# Designing an antibody against an Xre/MbcA/ParS-like antitoxin domain

The target is an antitoxin Xre/MbcA/ParS-like toxin-binding domain-containing protein from Betaproteobacteria.

Target sequence (residues carry no prefix): MVGSELIVQRVEGKLAKKHSIRAQAEADLLRLIEKIIQESGDAESFNASAWLKRWLAAPNPALNAATPNSYMGTKEGRSLVAGLLEKMQSGAFA

Starting Fv (heavy chain H: and light chain L:, each numbered sequentially): VH: QVQLQQSGAELVKPGASVKLSCKASGYTFSFPSINWVRQRPEQGLEWIGWINARNDWTQYNEKFKGKATLTTDTSSSTAYMQLSRLTSEDSAVYFCARAFQFITFKYWGQGTLVTVSA VL: DIVMTQSPATLSVTPGDRVSLSCRASQSAESGVHWYQQKSHESPRLLIKYVTGLASGIPSRFSGSGSGSDFTLSINSVEPEDVGVYYCQNSYFGIVTFGAGTKLELK

In silico complex, binder last:
């Protein structure tokens, strides 16, 4: 490989890893939502995937009106978003 | 079966306070919030606030801050709402409702009628 | 806070009619809109959750639609027992708001 092709391959590999990490983080948020719903004693079906999609896209006052989606690109941002969702389990920001 | 049983009707004088109760059964009281809703005669639903028994956190409609105070007693699985400095404008039916799938209300108490009369 | 505006205030119908009740939010209601029915002297009953989700035990003649700030509750073929007041509701970061209601009555 010539030098410029190696750089492109390295960038493409980092982008693919970023997308995989994000996909796993969203899957973890989905599992947390399903746990919250189950632990509250709700037996009725709930579309957790659709709910999460809407929630991630909505401006959030705890994020200074930014969306949770806008924080999902960094490890710190993903932790922040997971923390917001966990607070909803306690009822603080439901 | 989730059930919310509210206390009986109240007839009170202006300036008094009243404490309404909402006893929950059929679920773990500490997780879903208990919400309170006012309905004045021939009028719509007004959300007053919620309380979560797990951590005693509350959120109030700004209109009711200073009027309503929400508390719980986990040992009896009961939520309370105290209404203070009552006026005739506070005459209404007061409902409690349990949060369901975050902030929807599938489970409601039967309502408590409060009549404020001189 | 989001203001929920319902229209019409009263809707007079004949059994079998297809009807639509409107709920408009003062800003985009990304968290979704929910619908309740209240019959005379009863507690409210959850009909639709999260715009389109039919609540358990609710007849399939009820449906919900909408996005952004405009939402609709539809009754495919009105039955006499559908008389009552219908409320829309939104939650925005822990603040709950109901619309003023639409009264459904028979002609």

Every structure and every shift in binding here comes from computation, not experiment.

## Step 1

What do H:R98S and L:Y92D do to the starting design?

Prediction: Binding is reduced, and no reliable pose emerges. H:R98, in CDR-H3, forms a salt bridge with target D42 that serine cannot replace, while L:Y92 only grazes P61. The starting design remains the running best.

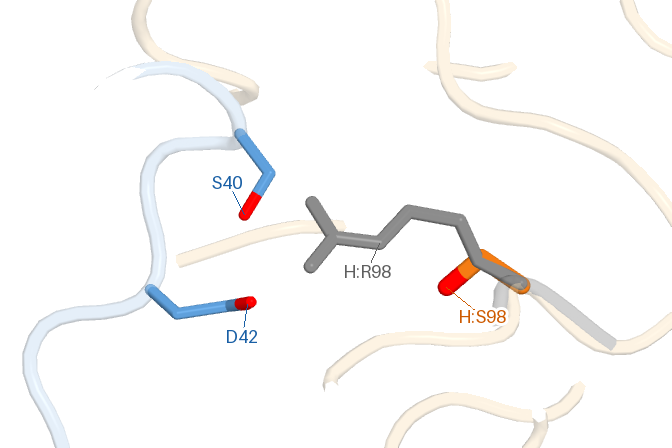
H:R98S near target S40 and D42, overlaid on the earlier pose, with the old side chain gray, the new one orange and target residues blue. These views use one predicted model apiece and draw its polar contacts as dashes; the text counts only contacts that most of the models share.

## Step 2

How do H:S33V, H:I103Y, L:S91V and L:V96Y fare together?

Prediction: They bring a gain and become the running best. None of the old residues holds a steady contact. Now H:Y103 lies against target W51, M88 and F93 and hydrogen-bonds to the A94 backbone, while L:Y96 also meets F93. The valines make no lasting contact, so the rings plausibly help by covering hydrophobic surface. The pose shifts, and H:K106 replaces H:R98 as the salt-bridge partner of D42.

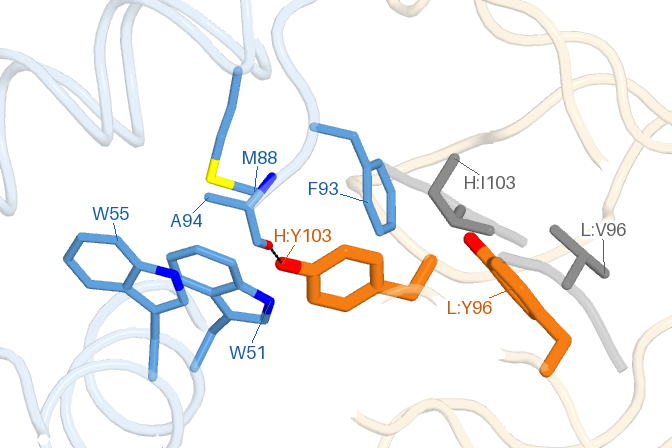
H:I103Y and L:V96Y with target W51, M88, F93 and A94.

## Step 3

What follows from L:Y50N and L:F93L?

Prediction: This is a much poorer binder, with an uncertain pose, and it is dropped. L:Y50 touches target F46 and W51 and hydrogen-bonds to the latter; L:F93 covers the loop at P59, N60, P61 and A65. Smaller, nonaromatic replacements probably cover less of both patches.

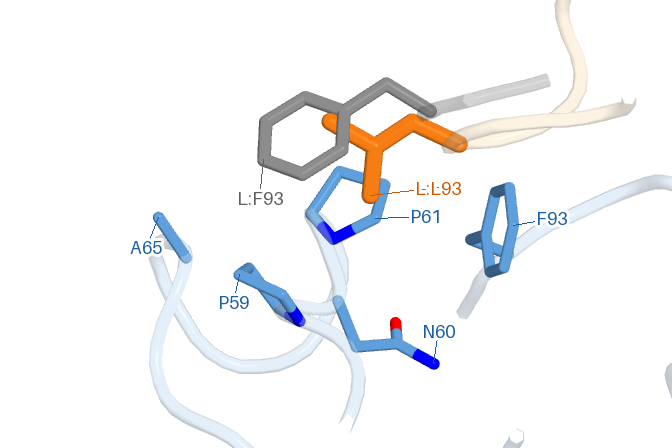
L:F93L beside target P59, N60, P61 and A65.

## Step 4

What about H:F102L, L:Y50A and L:A55P?

Prediction: The loss is large, with no dependable pose, so the running best stands. H:F102 nestles among target I33, I36, I37, F46, W51 and M88, a hydrophobic site leucine may underfill. Alanine gives up the ring and hydroxyl of L:Y50, whereas L:A55 scarcely reaches E44.

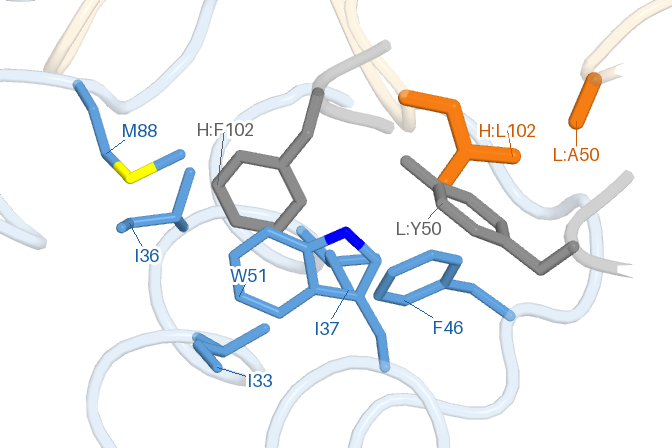
H:F102L and L:Y50A among target I33, I36, I37, F46, W51 and M88.

## Step 5

How does the design respond to H:Q101I and H:Y107N?

Prediction: Binding is sharply reduced and the pose is unresolved; neither mutation is kept. H:Q101 rests against target I37 and F46 while hydrogen-bonding to the backbone of E44 and S45, which an isoleucine side chain cannot do. Asparagine may be too short to preserve the bond from H:Y107 to D42.

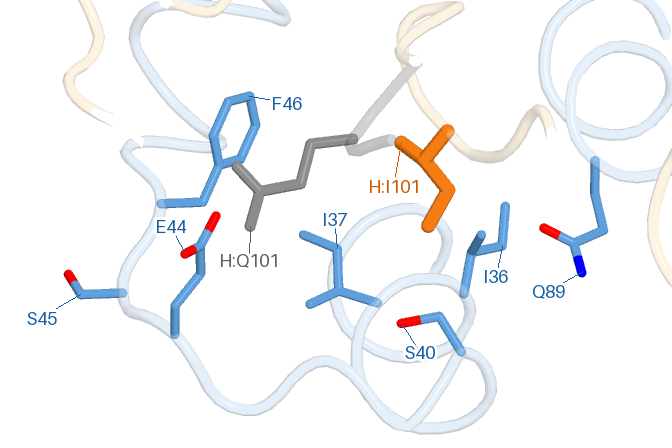
H:Q101I near target I37, E44, S45 and F46.

## Step 6

What is the effect of H:W50F with H:Y103K?

Prediction: The pair is computed to be strongly unfavorable, lacks a credible pose and is discarded. Both original rings touch target F93. Phenylalanine offers less surface than tryptophan, and lysine would bring a charge toward hydrophobic W51 and M88.

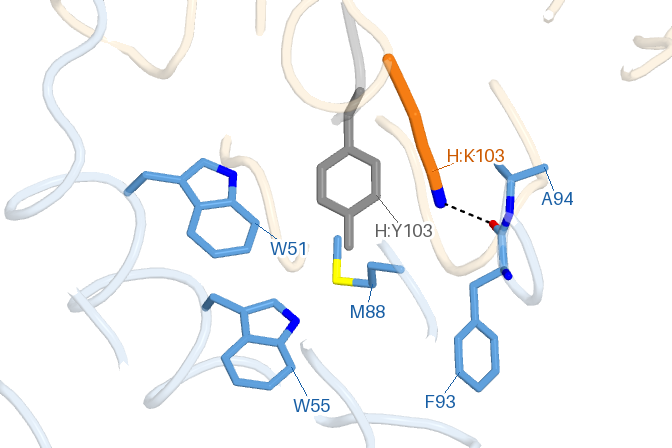
H:Y103K with target W51, M88, F93 and A94.

## Step 7

Where do H:Y107R and L:G32E lead?

Prediction: They cause a large loss and are set aside. Despite its positive charge, H:R107 makes no stable contact where tyrosine bonded to target D42. L:E32 merely brushes W51, as glycine did R54. In the shifted pose, CDR-H2 loses its contacts with Q89, G91 and F93.

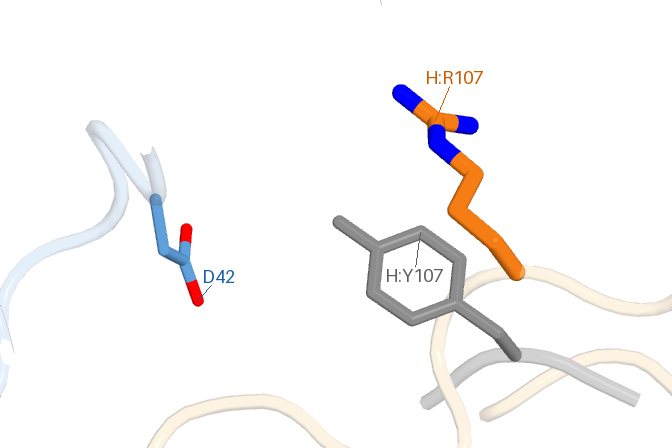
H:Y107R beside target D42.

## Step 8

How does H:W57F with L:V51E compare?

Prediction: This is a better binder and the new running best. L:V51, in CDR-L2, simply leans on target R54, whereas L:E51 forms a salt bridge with it. The pose moves, and the L:A29 backbone also bonds to R54. Since H:F57 gives up tryptophan's contact with A92, charge pairing is the likelier source of the gain.

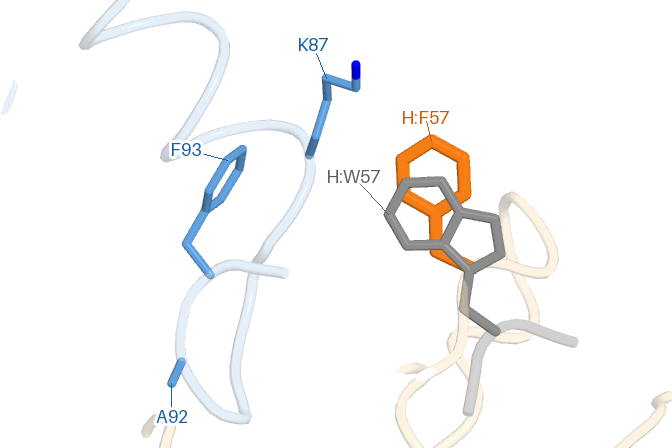
H:W57F near target K87, A92 and F93.

## Step 9

What happens with H:F100Q and H:Y103M?

Prediction: Binding falls steeply and the pose is in doubt, leaving the running best unchanged. H:F100 lies along target D42 and E44, and H:Y103 now meets W51 and G91. Flexible chains may substitute poorly for these flat CDR-H3 rings.

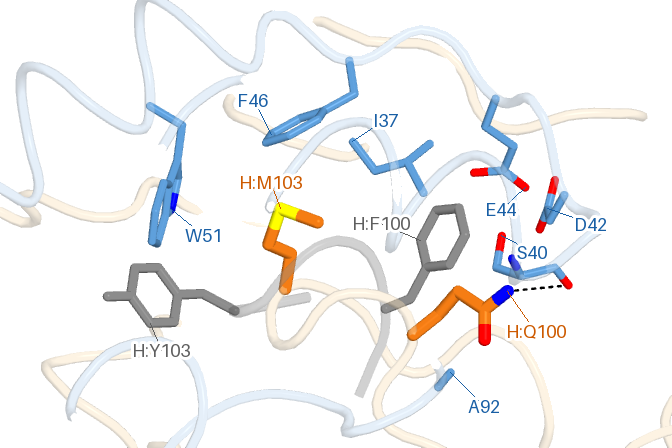
H:F100Q and H:Y103M with target D42, E44, F46 and W51.

## Step 10

What comes of L:A55L, L:Y92R and L:G94Y?

Prediction: Binding is improved, and all three are carried forward. L:L55 settles against target E44, which alanine hardly reaches. L:Y94 contacts P61 and F93, where glycine only skims G91 and A92. Neither residue at L:92 holds a contact. The added surface may outweigh the loss of the salt bridge between L:K49 and E44.

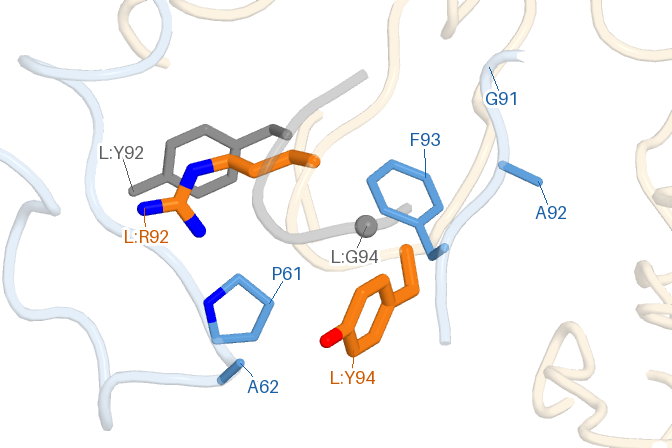
L:G94Y and L:Y92R near target P61, G91, A92 and F93.

## Step 11

How do H:S30T, H:A99P and H:F100L perform?

Prediction: The result is a far poorer binder, which is not retained. H:T30 still touches target E39 but lacks serine's hydrogen bond to its backbone. H:L100 keeps D42 and E44, and H:99 stays out of contact. Proline may distort CDR-H3, since H:Q101 loses its bond to S45 and H:F102 leaves I33.

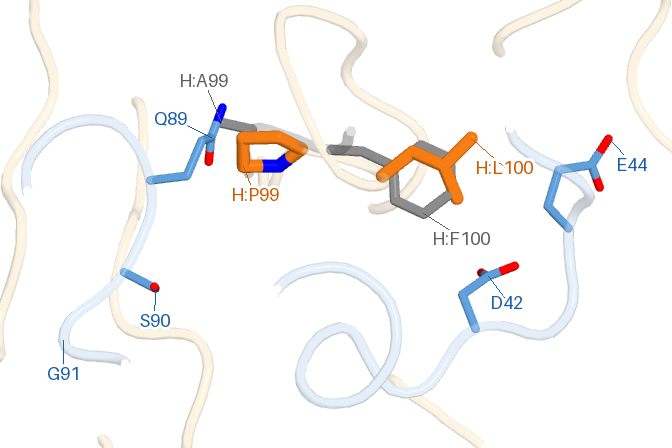
H:F100L and H:A99P with target D42, E44, Q89 and S90.

## Step 12

What results from L:G32N, L:K49S, L:L54K and L:L55Y?

Prediction: The set is highly unfavorable and is dropped. Framework residue L:K49 bonds to the target's S45 backbone, a link serine loses. L:Y55 meets S45 instead of E44, while L:N32 and L:K54 contribute little contact. As the pose shifts, H:F100 and H:Q101 also release E44, suggesting a weaker grip on this loop.

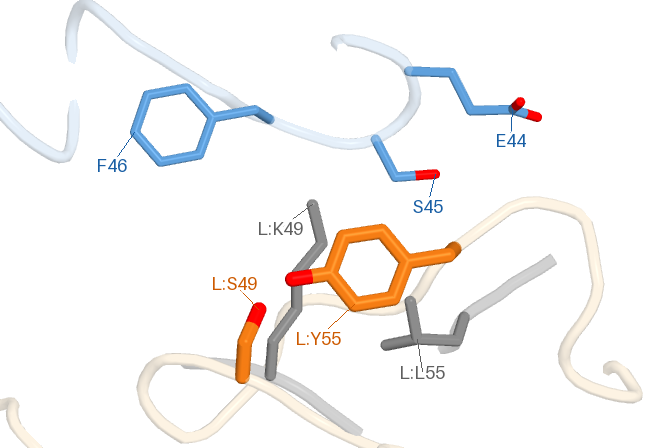
L:L55Y and L:K49S beside target E44, S45 and F46.

## Step 13

What do H:F31K, H:Q101S and H:K106A change?

Prediction: A major loss follows, with no trustworthy pose, and the running best holds. Alanine removes the salt bridges from H:K106 to target D42 and E44. Serine probably cannot span glutamine's distance to the E44 and S45 backbone, and H:K31 replaces the ring resting on S40.

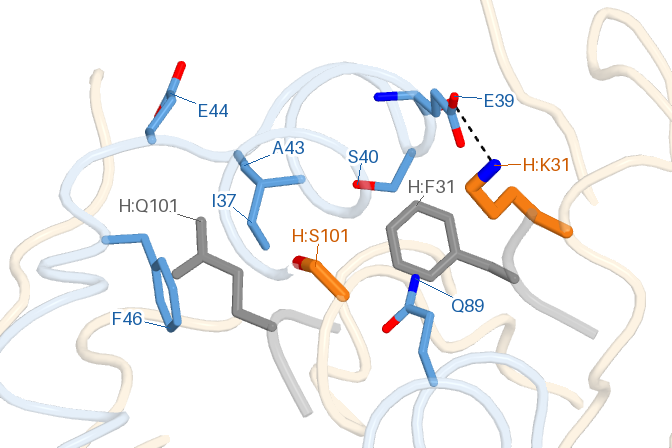
H:Q101S and H:F31K near target I37, S40, E44 and F46.

## Step 14

How does the combination of H:Y107N, L:S31A, L:Y50M and L:Y94H fare?

Prediction: Binding is greatly reduced, so none is adopted. H:N107 loses the hydrogen bond to target D42. L:M50 touches F46 and W51 but lacks tyrosine's bond to W51. L:H94 keeps F93 without P61, and L:31 remains peripheral. The pose changes, drawing H:F100 away from D42 and E44.

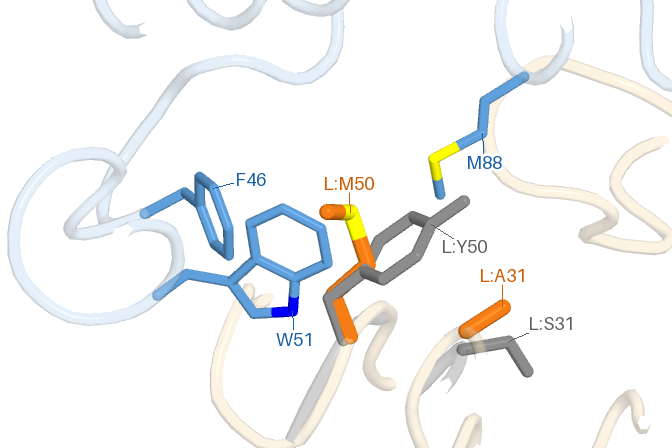
L:Y50M and L:S31A near target F46, W51 and M88, with the old binder overlaid on the new pose.

## Step 15

What about H:N52R, H:R54Y, H:Q101E and L:Y50H?

Prediction: This much poorer binder has no convincing pose and is discarded. H:E101 would put negative charge near target D42 and E44 and lose glutamine's hydrogen-bond donor. The bonds from H:R54 to Q89 and from L:Y50 to W51 are also at risk; H:N52 has no steady contact to lose.

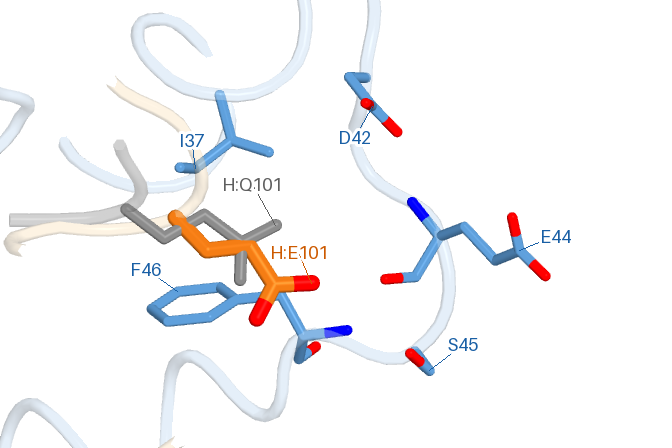
H:Q101E with target D42, E44, S45 and F46.

## Step 16

What is the outcome of H:F100L with L:I95P?

Prediction: The loss is substantial, and the running best stays. H:L100 still meets target D42 and E44, and neither residue at L:95 makes a steady contact, so local contacts do not explain it. Proline may reshape CDR-L3: the pose shifts, separating H:Y103 from W51 and L:A29 from R54.

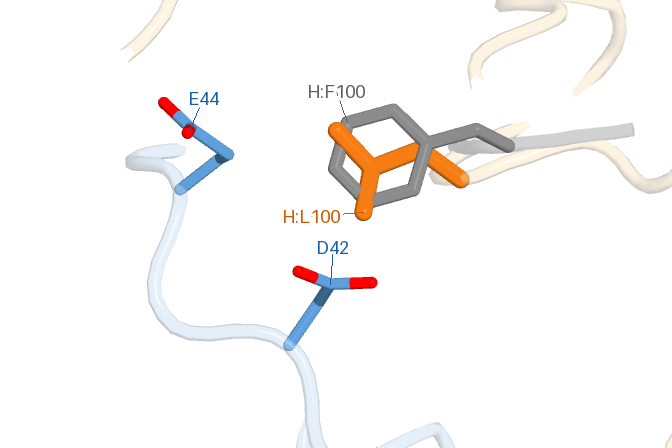
H:F100L beside target D42 and E44.

## Step 17

How do H:F102Y, L:S56T and L:F93Y compare with the running best?

Prediction: They are computed to be very unfavorable and are not kept. H:Y102 reaches target Q89 but leaves I33 and I36, perhaps because its hydroxyl suits that hydrophobic site poorly. L:Y93 retains P59 and P61 but loses N60 and A65. L:T56 preserves serine's bonds to E44.

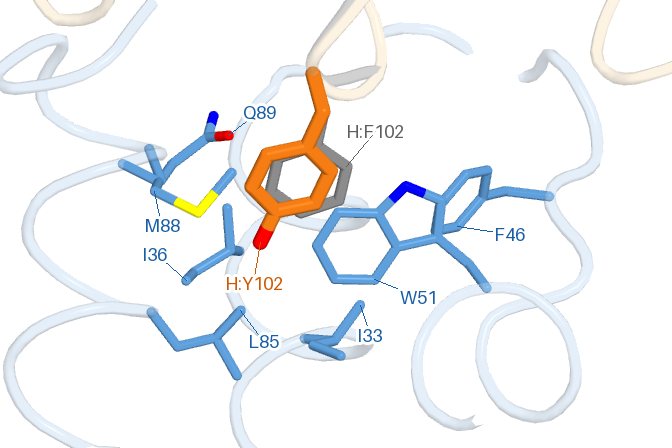
H:F102Y among target I33, I36, F46, W51, M88 and Q89.

## Step 18

What follows from H:W50M, L:F93W and L:Y96D?

Prediction: Binding is heavily reduced, and the variant is set aside. H:M50 and L:D96 lose the contacts their aromatic predecessors make with target F93, and L:Y94 lets go of it too. In the altered pose, bulkier L:W93 keeps P61 but trades P59, N60 and A65 for A62, L84 and M88.

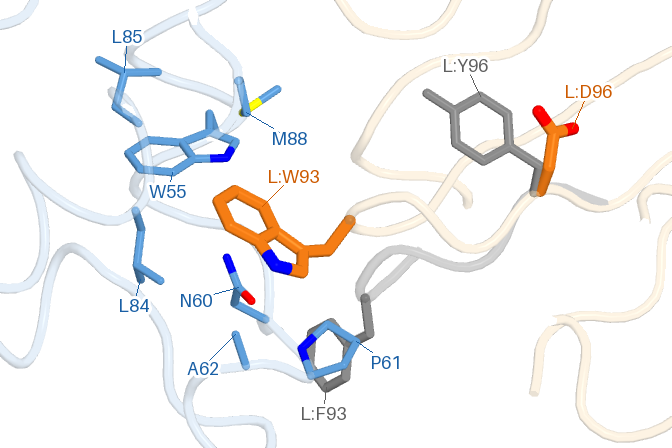
L:F93W and L:Y96D near target N60, P61, A62, L84 and M88, with the old binder overlaid on the new pose.

## What does this target want from a binder?

The best design comes from step 10 and includes the mutations of steps 2 and 8. It is a far better predicted binder than the start, with a confidently modelled interface.

Final sequence: VH: QVQLQQSGAELVKPGASVKLSCKASGYTFSFPVINWVRQRPEQGLEWIGWINARNDFTQYNEKFKGKATLTTDTSSSTAYMQLSRLTSEDSAVYFCARAFQFYTFKYWGQGTLVTVSA VL: DIVMTQSPATLSVTPGDRVSLSCRASQSAESGVHWYQQKSHESPRLLIKYETGLLSGIPSRFSGSGSGSDFTLSINSVEPEDVGVYYCQNVRFYIYTFGAGTKLELK

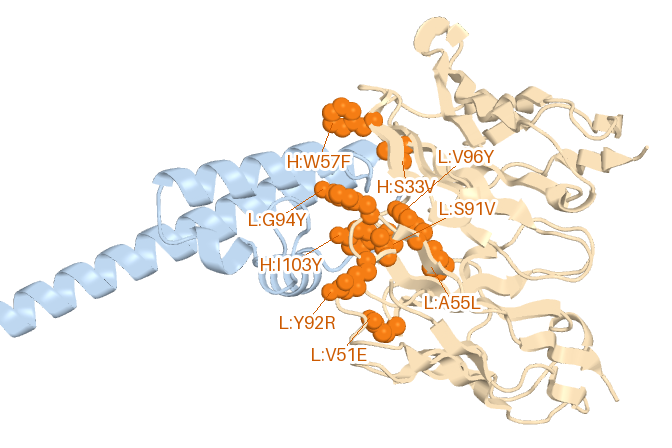
The final complex, with the target pale blue, the binder pale orange and side chains that differ from the start as orange spheres.

Every step combines mutations, so individual preferences are inferences. The predictions favor phenylalanine at H:102, in the hydrophobic site of target I33, I36, F46, W51 and M88, with H:Y103 and L:Y50 alongside W51. They also favor rings around target F93, supplied by H:W50, H:Y103, L:Y94 and L:Y96, and phenylalanine at L:93 against the P59–P61 loop.

On the target's acidic D42–S45 loop, the favored partners are neutral H:Q101 for backbone hydrogen bonds, positive H:K106 for salt bridges, and H:Y107, L:K49 and L:S56 for further hydrogen bonds, with H:F100 and L:L55 adding surface. Target R54 is suited by an acid at L:51.

The predictions argue against replacing these rings, even with similar ones, against an acid at H:101 and, more tentatively, against proline at H:99 or L:95. Each predicted gain adds contacts at previously underused positions while leaving H:Q101, H:F102, L:Y50 and L:F93 in place.